# Designing a nanobody against a CYTH domain-containing protein

The surface this nanobody covers combines nonpolar side chains from two helical stretches, a strand region bearing arginines and a glutamate, and a loop tyrosine. It belongs to the target, a CYTH domain-containing protein from unclassified Acidobacteriota, of which the sequence here may be one domain. All structures and outcomes below are computed predictions about the interface, not measurements.

Target sequence: MTTSLRAVISAEICAKLKALGYARSNRIRLYGEEYEVVSDPFGKDDGVAVEVTTAKERTPRTLKLPKMILRMVSQSRKAA

Starting nanobody sequence: EVQLVESGGGLVQPGGSLRLSCAASDYTFRIDVMGWYRQAPGKGREFVAAITWFGSIKYADSVKGRFTISRDNSKNTVYLQMNSLRAEDTAVYYCAALIYSGSYKTYWGQGTQVTVSS

Predicted structure:
Amino acid sequence: MTTSLRAVISAEICAKLKALGYARSNRIRLYGEEYEVVSDPFGKDDGVAVEVTTAKERTPRTLKLPKMILRMVSQSRKAA
Amino acid sequence: EVQLVESGGGLVQPGGSLRLSCAASDYTFRIDVMGWYRQAPGKGREFVAAITWFGSIKYADSVKGRFTISRDNSKNTVYLQMNSLRAEDTAVYYCAALIYSGSYKTYWGQGTQVTVSS
């Protein structure tokens, strides 16, 4: 089997992305389209992605998440 | 070009409530993520809350249990119900929208002032 390079992201970032619906079995809307998510979030290149399907394409493919979403979940907590 | 119009800010006593609204000027776009940020004097802009098209929600820890974000997709409008307001909630509140039209672009409102003072 050909191994895909999927970088592991921190559990904290993964949980935050899953809270926004980027998790297995959820519907999402990105890039002007609706998708079903079929994987948990994972690292790809210098960003984060999920695997998705659409009504027109049942074969899973990688969908990179927009940077704004990454910034939202990566935002540092306020220091006192 | 999409314009975000915020309303609902004002002066309120501690423990009071305000409801912020933000409407996009163009109904032909479906807005993937809408949210609220705030900036107090002398501080950086901080995340408050976000809501996705299908209604998934993220809050900053500092506002959980006190603020409620919601949206009306038919109006491209996001709301922030702010209850149990405290002095530290004083800030300019900005609406943000993540919109795809050939590429992603983040749109920001002009901000609405919220002041919590006795």
């Amino acid at each position: 089997m050909t191994t895909s390079l999927r970088a592991v992201i921190s559990a904290e970032i993964c949980a935050k992305l899953k809270a926004l619906g980027y998790a297995r079995s959820n519907r999402i809307r990105l890039y002007g389209e609706e998708y079903e998510v079929v994987s948990d979030p994972f690292g790809k290149d210098d960003g984060v992605a999920v695997e998705v399907t659409t009504a027109k394409e049942r074969t899973p493919r990688t969908l990179k998440l927009p940077k704004m979403i990454l910034r939202m979940v990566s935002q540092s907590r306020k220091a006192a | 070009e999409v314009q975000l119009v915020e309303s609902g800010g004002g002066l309120v006593q501690p423990g009071g409530s305000l409801r912020l609204s933000c409407a996009a000027s163009d109904y032909t776009f479906r807005i993937d993520v809408m949210g609220w940020y705030r900036q107090a004097p002398g501080k950086g802009r901080e995340f408050v809350a976000a809501i996705t098209w299908f209604g998934s929600i993220k809050y900053a820890d500092s506002v959980k249990g006190r603020f409620t974000i919601s949206r009306d997709n038919s109006k491209n409008t996001v709301y922030l119900q702010m209850n149990s307001l405290r002095a530290e909630d004083t800030a300019v509140y900005y609406c943000a929208a993540l919109i795809y039209s050939g590429s992603y672009k983040t749109y920001w409102g002009q901000g609405t002032q919220v002041t919590v003072s006795s």

Numbering runs sequentially along each chain, without an antibody scheme. The binder uses its three variable loops, CDR1, CDR2 and CDR3, and part of its framework. Every replacement is in the binder, and each mutant is made from and compared with the best design so far. Replacements carry forward only where they are said to be kept.

1. Is Phe54 to Leu predicted to raise affinity, lower it or leave it unchanged? It lowers predicted affinity sharply. In CDR2, Phe54 lies against the target's strand residues Arg27, Ile28, Arg29 and Glu34, whereas the mutant cannot be placed reliably on the target. Leucine is also hydrophobic, so the broad, flat ring may be what suits these long side chains.

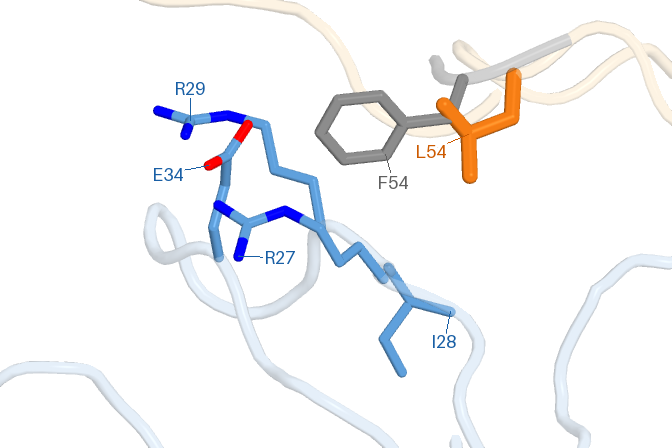
Phe54 to Leu, with the old side chain gray, the new one orange, and target Arg27, Ile28, Arg29 and Glu34 blue. Throughout, dashed lines are the polar contacts of just the one model drawn; the text follows the consensus of the predictions, so the two can differ.

2. Does Asp32 to Pro leave predicted affinity intact? No, it drops steeply. Asp32 in CDR1 rests against target Arg29 and forms a salt bridge with it. Proline removes the negative charge and constrains the backbone, and either effect could explain why no dependable binding arrangement emerges.

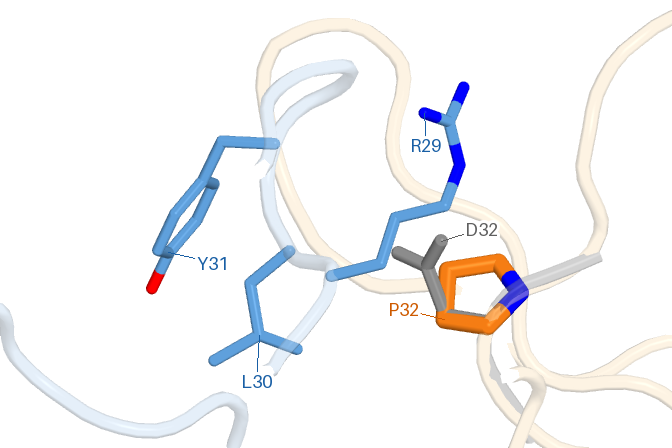
Asp32 to Pro, overlaid on the earlier pose, beside target Arg29, Leu30 and Tyr31.

3. Does Tyr104 to Phe enhance modelled binding? No, it reduces it. Tyr104 in CDR3 contacts target Tyr31 and Pro66 and hydrogen-bonds to the backbone of that Tyr31. Phenylalanine lacks only the hydroxyl, yet the mutant's placement is uncertain, which suggests that the hydrogen bond helps seat the loop.

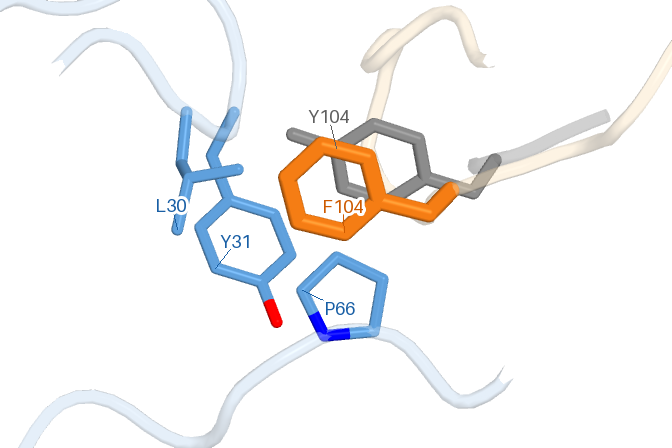
Tyr104 to Phe, overlaid on the earlier pose, beside target Leu30, Tyr31 and Pro66.

4. Are Ser56 to Glu and Tyr104 to Gln together expected to strengthen binding, weaken it or be neutral? They are expected to weaken it greatly. Ser56 in CDR2 touches target Leu20, and binder Tyr104 meets target Tyr31 and Pro66, but the mutant has no convincing fit. A charge beside leucine and the loss of a ring are both plausible causes.

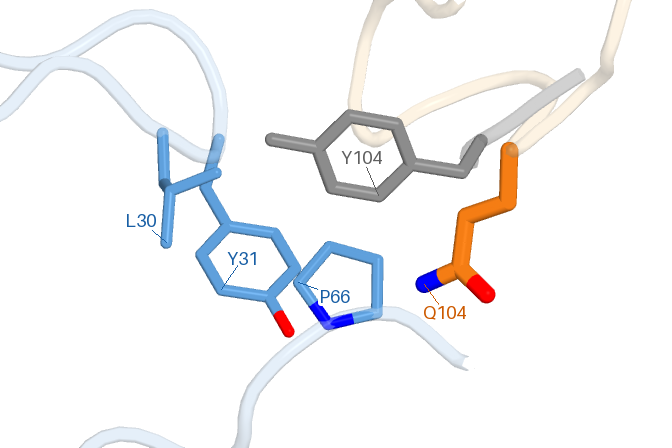
Tyr104 to Gln, overlaid on the earlier pose, near target Leu30, Tyr31 and Pro66.

5. Does computed affinity survive Asp32 to Gly? No, it falls a long way. Glycine has no side chain to pair with target Arg29, and the complex becomes poorly defined. Since flexible glycine and rigid proline both fare badly, the missing salt bridge is the likeliest shared cause.

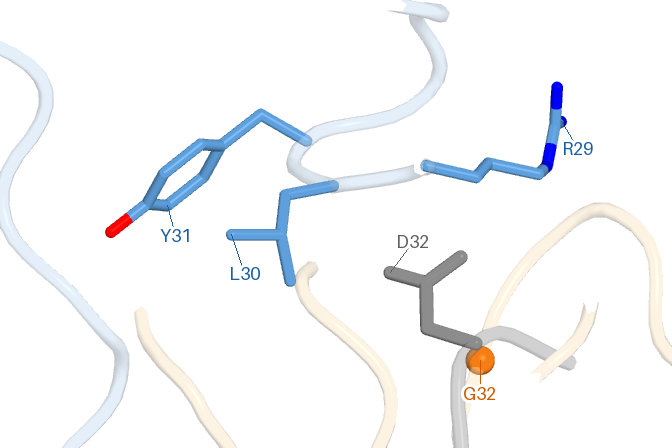
Asp32 to Gly, overlaid on the earlier pose, near target Arg29, Leu30 and Tyr31.

6. Do Ser56 to Arg and Leu98 to Met enhance predicted binding? Yes, they do, and both are kept in the best design so far. Where serine touches target Leu20, arginine also reaches target Gly21 and hydrogen-bonds to target Asn26 and the Ala19 backbone. In CDR3, methionine retains leucine's contacts with target Met68 and Ile69 and adds Pro66. Elsewhere, binder Asp32 gains a hydrogen bond to the target's Tyr31 backbone, while binder Thr52 eases off target Leu20. Longer reach may help at both positions, but neither replacement can be credited alone.

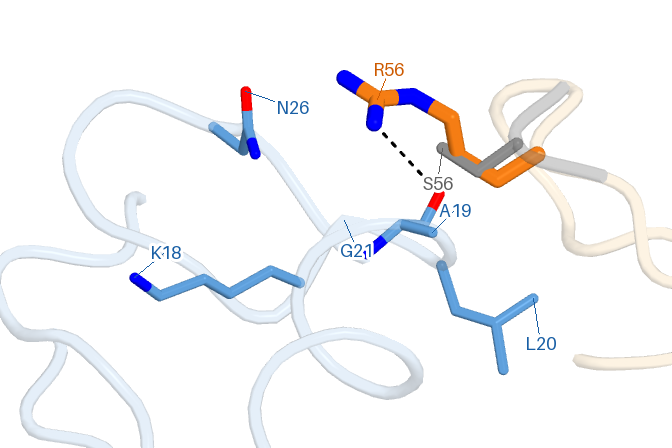
Ser56 to Arg, with target Lys18, Ala19, Leu20, Gly21 and Asn26.

7. Is Thr52 to Ser affinity-enhancing, affinity-reducing or neutral in the prediction? It is predicted to enhance affinity, and it is kept. Threonine in this CDR2 position only grazes target Leu20 and Tyr22, and serine grazes Leu20 alone. Binder Val33 and framework Tyr37 gain contact with target Met72, and Tyr37 hydrogen-bonds to its backbone. Meanwhile, binder Ala50 leaves Met72, and binder Asp32 loses its packing against target Arg29 and its bond to target Tyr31. Removing a methyl group may let the binder settle better against the helix.

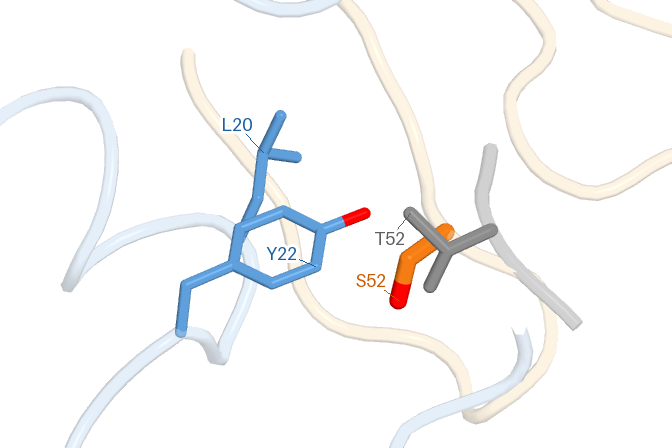
Thr52 to Ser, with target Leu20 and Tyr22.

8. Does Tyr100 to Phe leave modelled affinity intact? No, it drops sharply. Tyr100 in CDR3 leans on target Tyr31, and with phenylalanine no reliable complex is predicted. The hydroxyl seems to matter, but no hydrogen bond from it to the target is seen, so the contacts do not explain the loss.

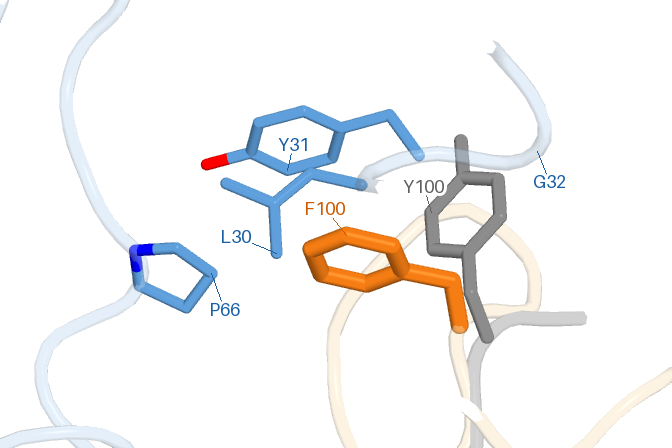
Tyr100 to Phe, overlaid on the earlier pose, beside target Leu30, Tyr31, Gly32 and Pro66.

9. Does Phe54 to Val improve computed binding? No, it weakens it greatly. The ring now covers target Arg27, Ile28 and Glu34, while the valine mutant finds no well-defined position. Valine is shorter than leucine and probably cannot span this stretch of strand either.

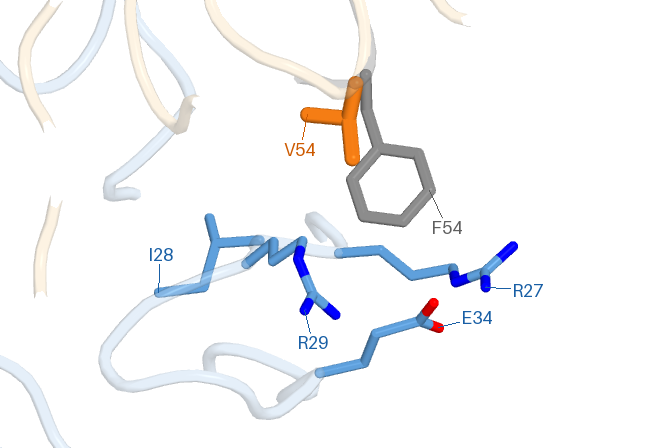
Phe54 to Val, overlaid on the earlier pose, beside target Arg27, Ile28, Arg29 and Glu34.

10. Do Trp53 to Asp and Ile57 to Trp raise predicted affinity, lower it or make no difference? They lower it by a wide margin. In CDR2, Trp53 lies against target Arg29, and Ile57 brushes target Ala19 and Leu20. Aspartate could in principle pair with arginine, but the mutant has no trustworthy fit. The lost ring at 53, the added bulk at 57 or both may be responsible.

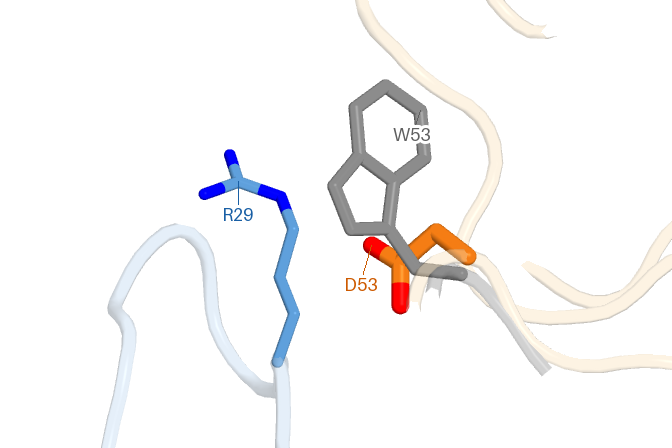
Trp53 to Asp, overlaid on the earlier pose, beside target Arg29.

11. Is expected affinity preserved after Val33 to Ala? No, it falls steeply. Val33 in CDR1 makes a nonpolar contact with target Met72, and with alanine the binder's position is uncertain. The shorter side chain probably leaves a gap beside the methionine.

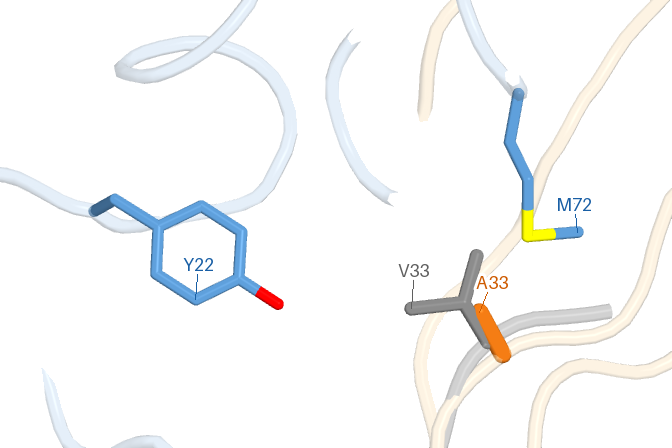
Val33 to Ala, overlaid on the earlier pose, near target Tyr22 and Met72.

12. Do Ser52 to Thr and Arg56 to Pro enhance modelled binding? No, they reduce it greatly. Threonine presses on target Leu20, which serine only grazes, and proline retains arginine's contacts with target Leu20 and Gly21 but loses the hydrogen bond to Asn26. Binder Tyr37 lets go of target Met72, and binder Phe47 of target Val73. Gains elsewhere, including a salt bridge from binder Arg30 to target Glu34, do not compensate. The change at Tyr37 reverses that in mutant 7, which points toward threonine, though proline may contribute.

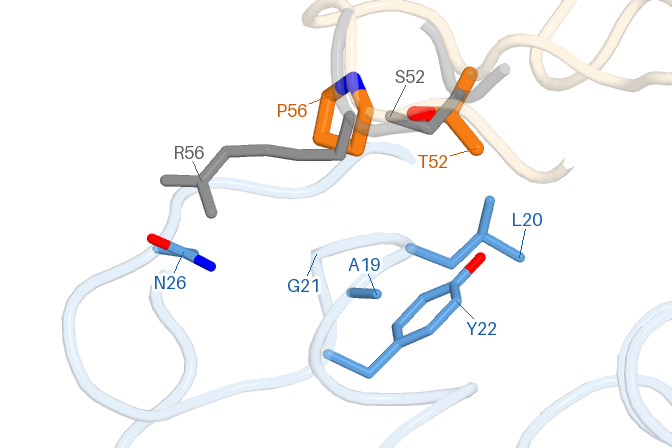
Arg56 to Pro and Ser52 to Thr, with target Ala19, Leu20, Gly21, Tyr22 and Asn26.

13. Is Trp53 to Phe predicted to help binding, harm it or be neutral? It is predicted to harm it. Both rings contact target Arg29. Binder Phe29 gains a backbone hydrogen bond with that arginine, and binder Arg30 loses both its contact and its like-charge proximity to it, while binder Lys58 leaves target Val73. These mixed changes give no clear explanation, although tryptophan's larger face may suit arginine better.

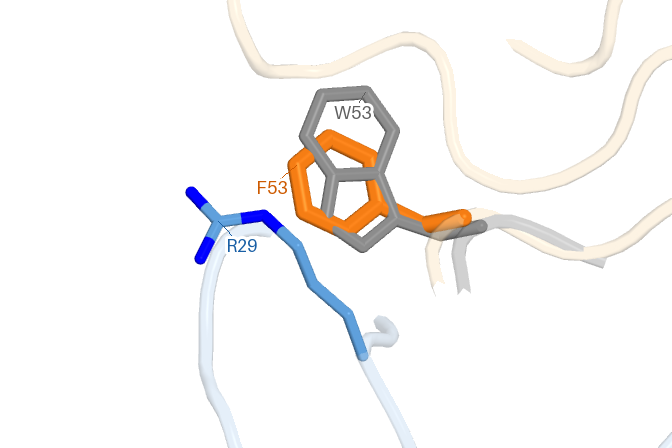
Trp53 to Phe, with target Arg29.

14. Does Phe54 to Glu leave computed affinity intact? No, it drops heavily. Phenylalanine lies across target Arg27, Ile28 and Glu34, but the glutamate mutant cannot be positioned with confidence, despite the nearby arginines. Taken with leucine and valine, this suggests that the site favors an aromatic surface over either aliphatic bulk or negative charge.

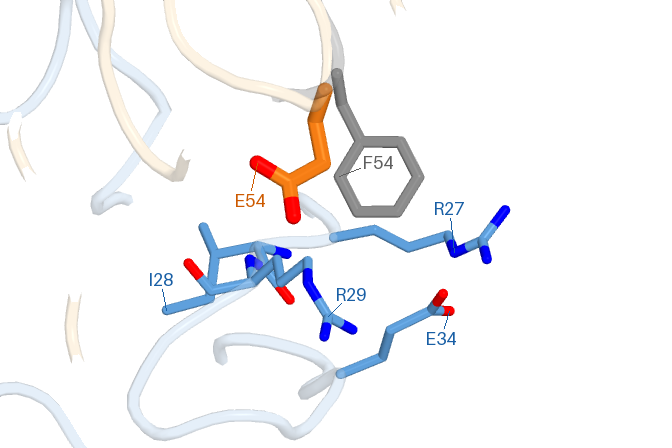
Phe54 to Glu, overlaid on the earlier pose, near target Arg27, Ile28, Arg29 and Glu34.

15. Does Arg56 to Gly enhance predicted binding? Yes, it does, and glycine is kept in the best design so far. Arginine's packing against target Leu20 and Gly21 and its hydrogen bond to Asn26 give way to faint contact with target Ala19, Leu20 and Gly21. In exchange, binder Ser52 hydrogen-bonds to the Leu20 backbone, and the backbone of binder Ile57 bonds to that of Ala19. Glycine's small size and flexibility probably let CDR2 fit closer, so a replacement can act through its neighbors.

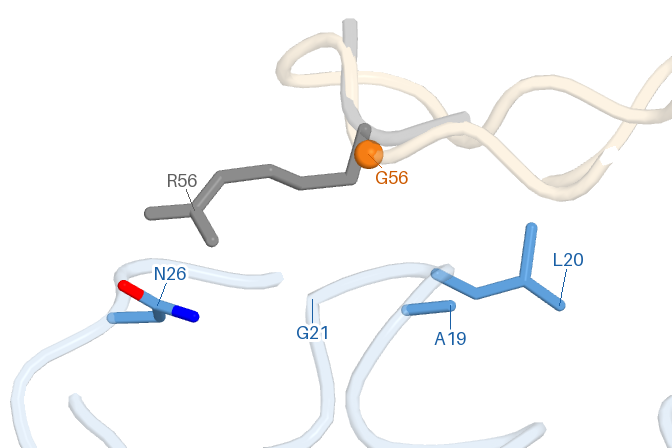
Arg56 to Gly, with target Ala19, Leu20, Gly21 and Asn26.

16. Are Ser52 to Thr and Met98 to Leu together favorable, unfavorable or neutral for modelled affinity? They are strongly unfavorable. Threonine trades serine's hydrogen bond to the target's Leu20 backbone for simple packing. Leucine still meets target Met68 and Ile69 but misses Met72, which methionine now reaches. Other contacts shift both ways, with binder Val33 gaining target Ile69 and binder Phe47 losing target Val73. Either return to a starting residue could account for the loss.

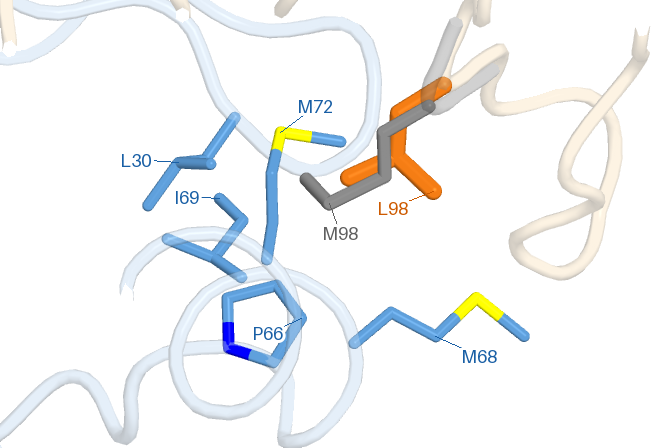
Met98 to Leu, with target Leu30, Pro66, Met68, Ile69 and Met72.

17. Does predicted affinity hold up after Ser52 to Phe? No, it falls sharply. The ring reaches target Leu20, Ile69 and Met72, but serine's hydrogen bond is gone and the binder shifts. Although binder Arg30 and Asp32 make new polar contacts, binder Val33 loses target Met72, and binder Tyr37 loses its bond to that residue's backbone. Bulk at 52 appears to push the binder out of its better fit.

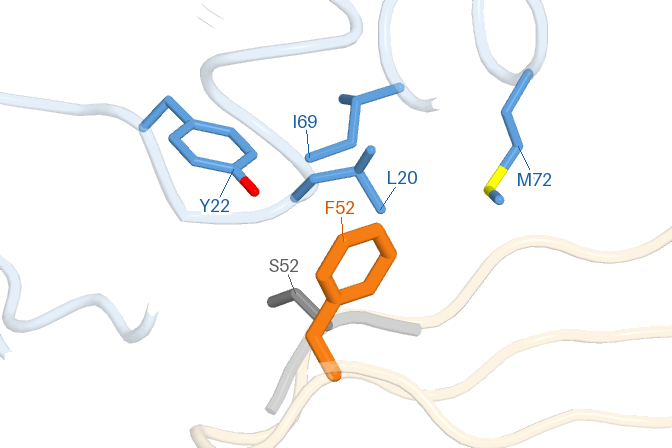
Ser52 to Phe, with target Leu20, Tyr22, Ile69 and Met72.

18. Do Phe54 to Leu and Gly56 to Ser strengthen computed binding? No, they weaken it greatly. Beforehand, the ring covers target Arg27, Ile28 and Glu34, and glycine skims target Ala19, Leu20 and Gly21; afterward, no dependable arrangement emerges. Leucine alone is very costly in mutant 1, so it may suffice here, and serine's share is unknown.

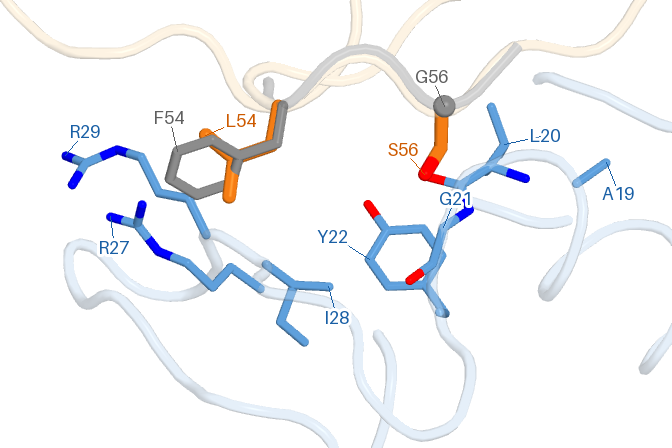
Phe54 to Leu and Gly56 to Ser, overlaid on the earlier pose, near target Ala19 through Tyr22 and Arg27 through Arg29.

The best design overall is mutant 15, which differs from the start by Thr52 to Ser, Ser56 to Gly and Leu98 to Met. It is predicted to bind far better than the starting nanobody, with a confidently modelled interface.

Final sequence: EVQLVESGGGLVQPGGSLRLSCAASDYTFRIDVMGWYRQAPGKGREFVAAISWFGGIKYADSVKGRFTISRDNSKNTVYLQMNSLRAEDTAVYYCAAMIYSGSYKTYWGQGTQVTVSS

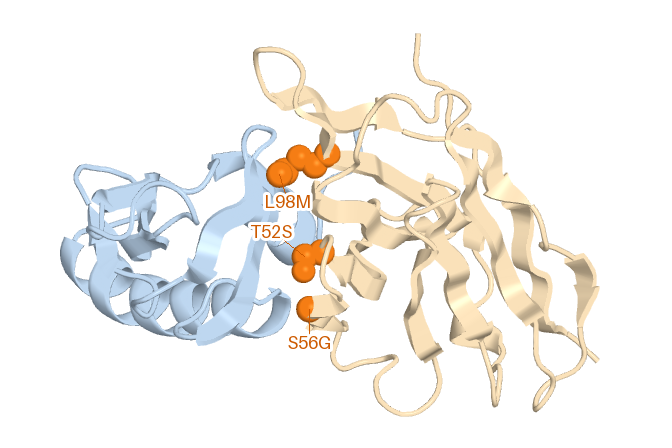
The whole final complex, with the target pale blue, the binder pale orange and the side chains that differ from the start as orange spheres.

Along the target's strands and adjoining loop, the predictions favor aromatic side chains and one well-placed charge. Binder Phe54 covers target Arg27, Ile28 and Glu34, binder Trp53 and Asp32 hold target Arg29, and binder Tyr100 and Tyr104 meet target Tyr31. On the target helix bearing Met68, Ile69 and Met72, they favor nonpolar contact from binder Val33, Phe47 and Met98, with Tyr37 adding a hydrogen bond, although Met98 is never tested alone. Beside target Ala19 and Leu20, they favor small binder residues, Ser52 and Gly56, which appear to allow hydrogen bonds to the target's backbone.

The binder changes that the predictions disfavor are removing or shrinking the rings at 53 and 54, stripping the hydroxyls at 100 and 104, losing the acid at 32, shortening Val33 and adding bulk at 52.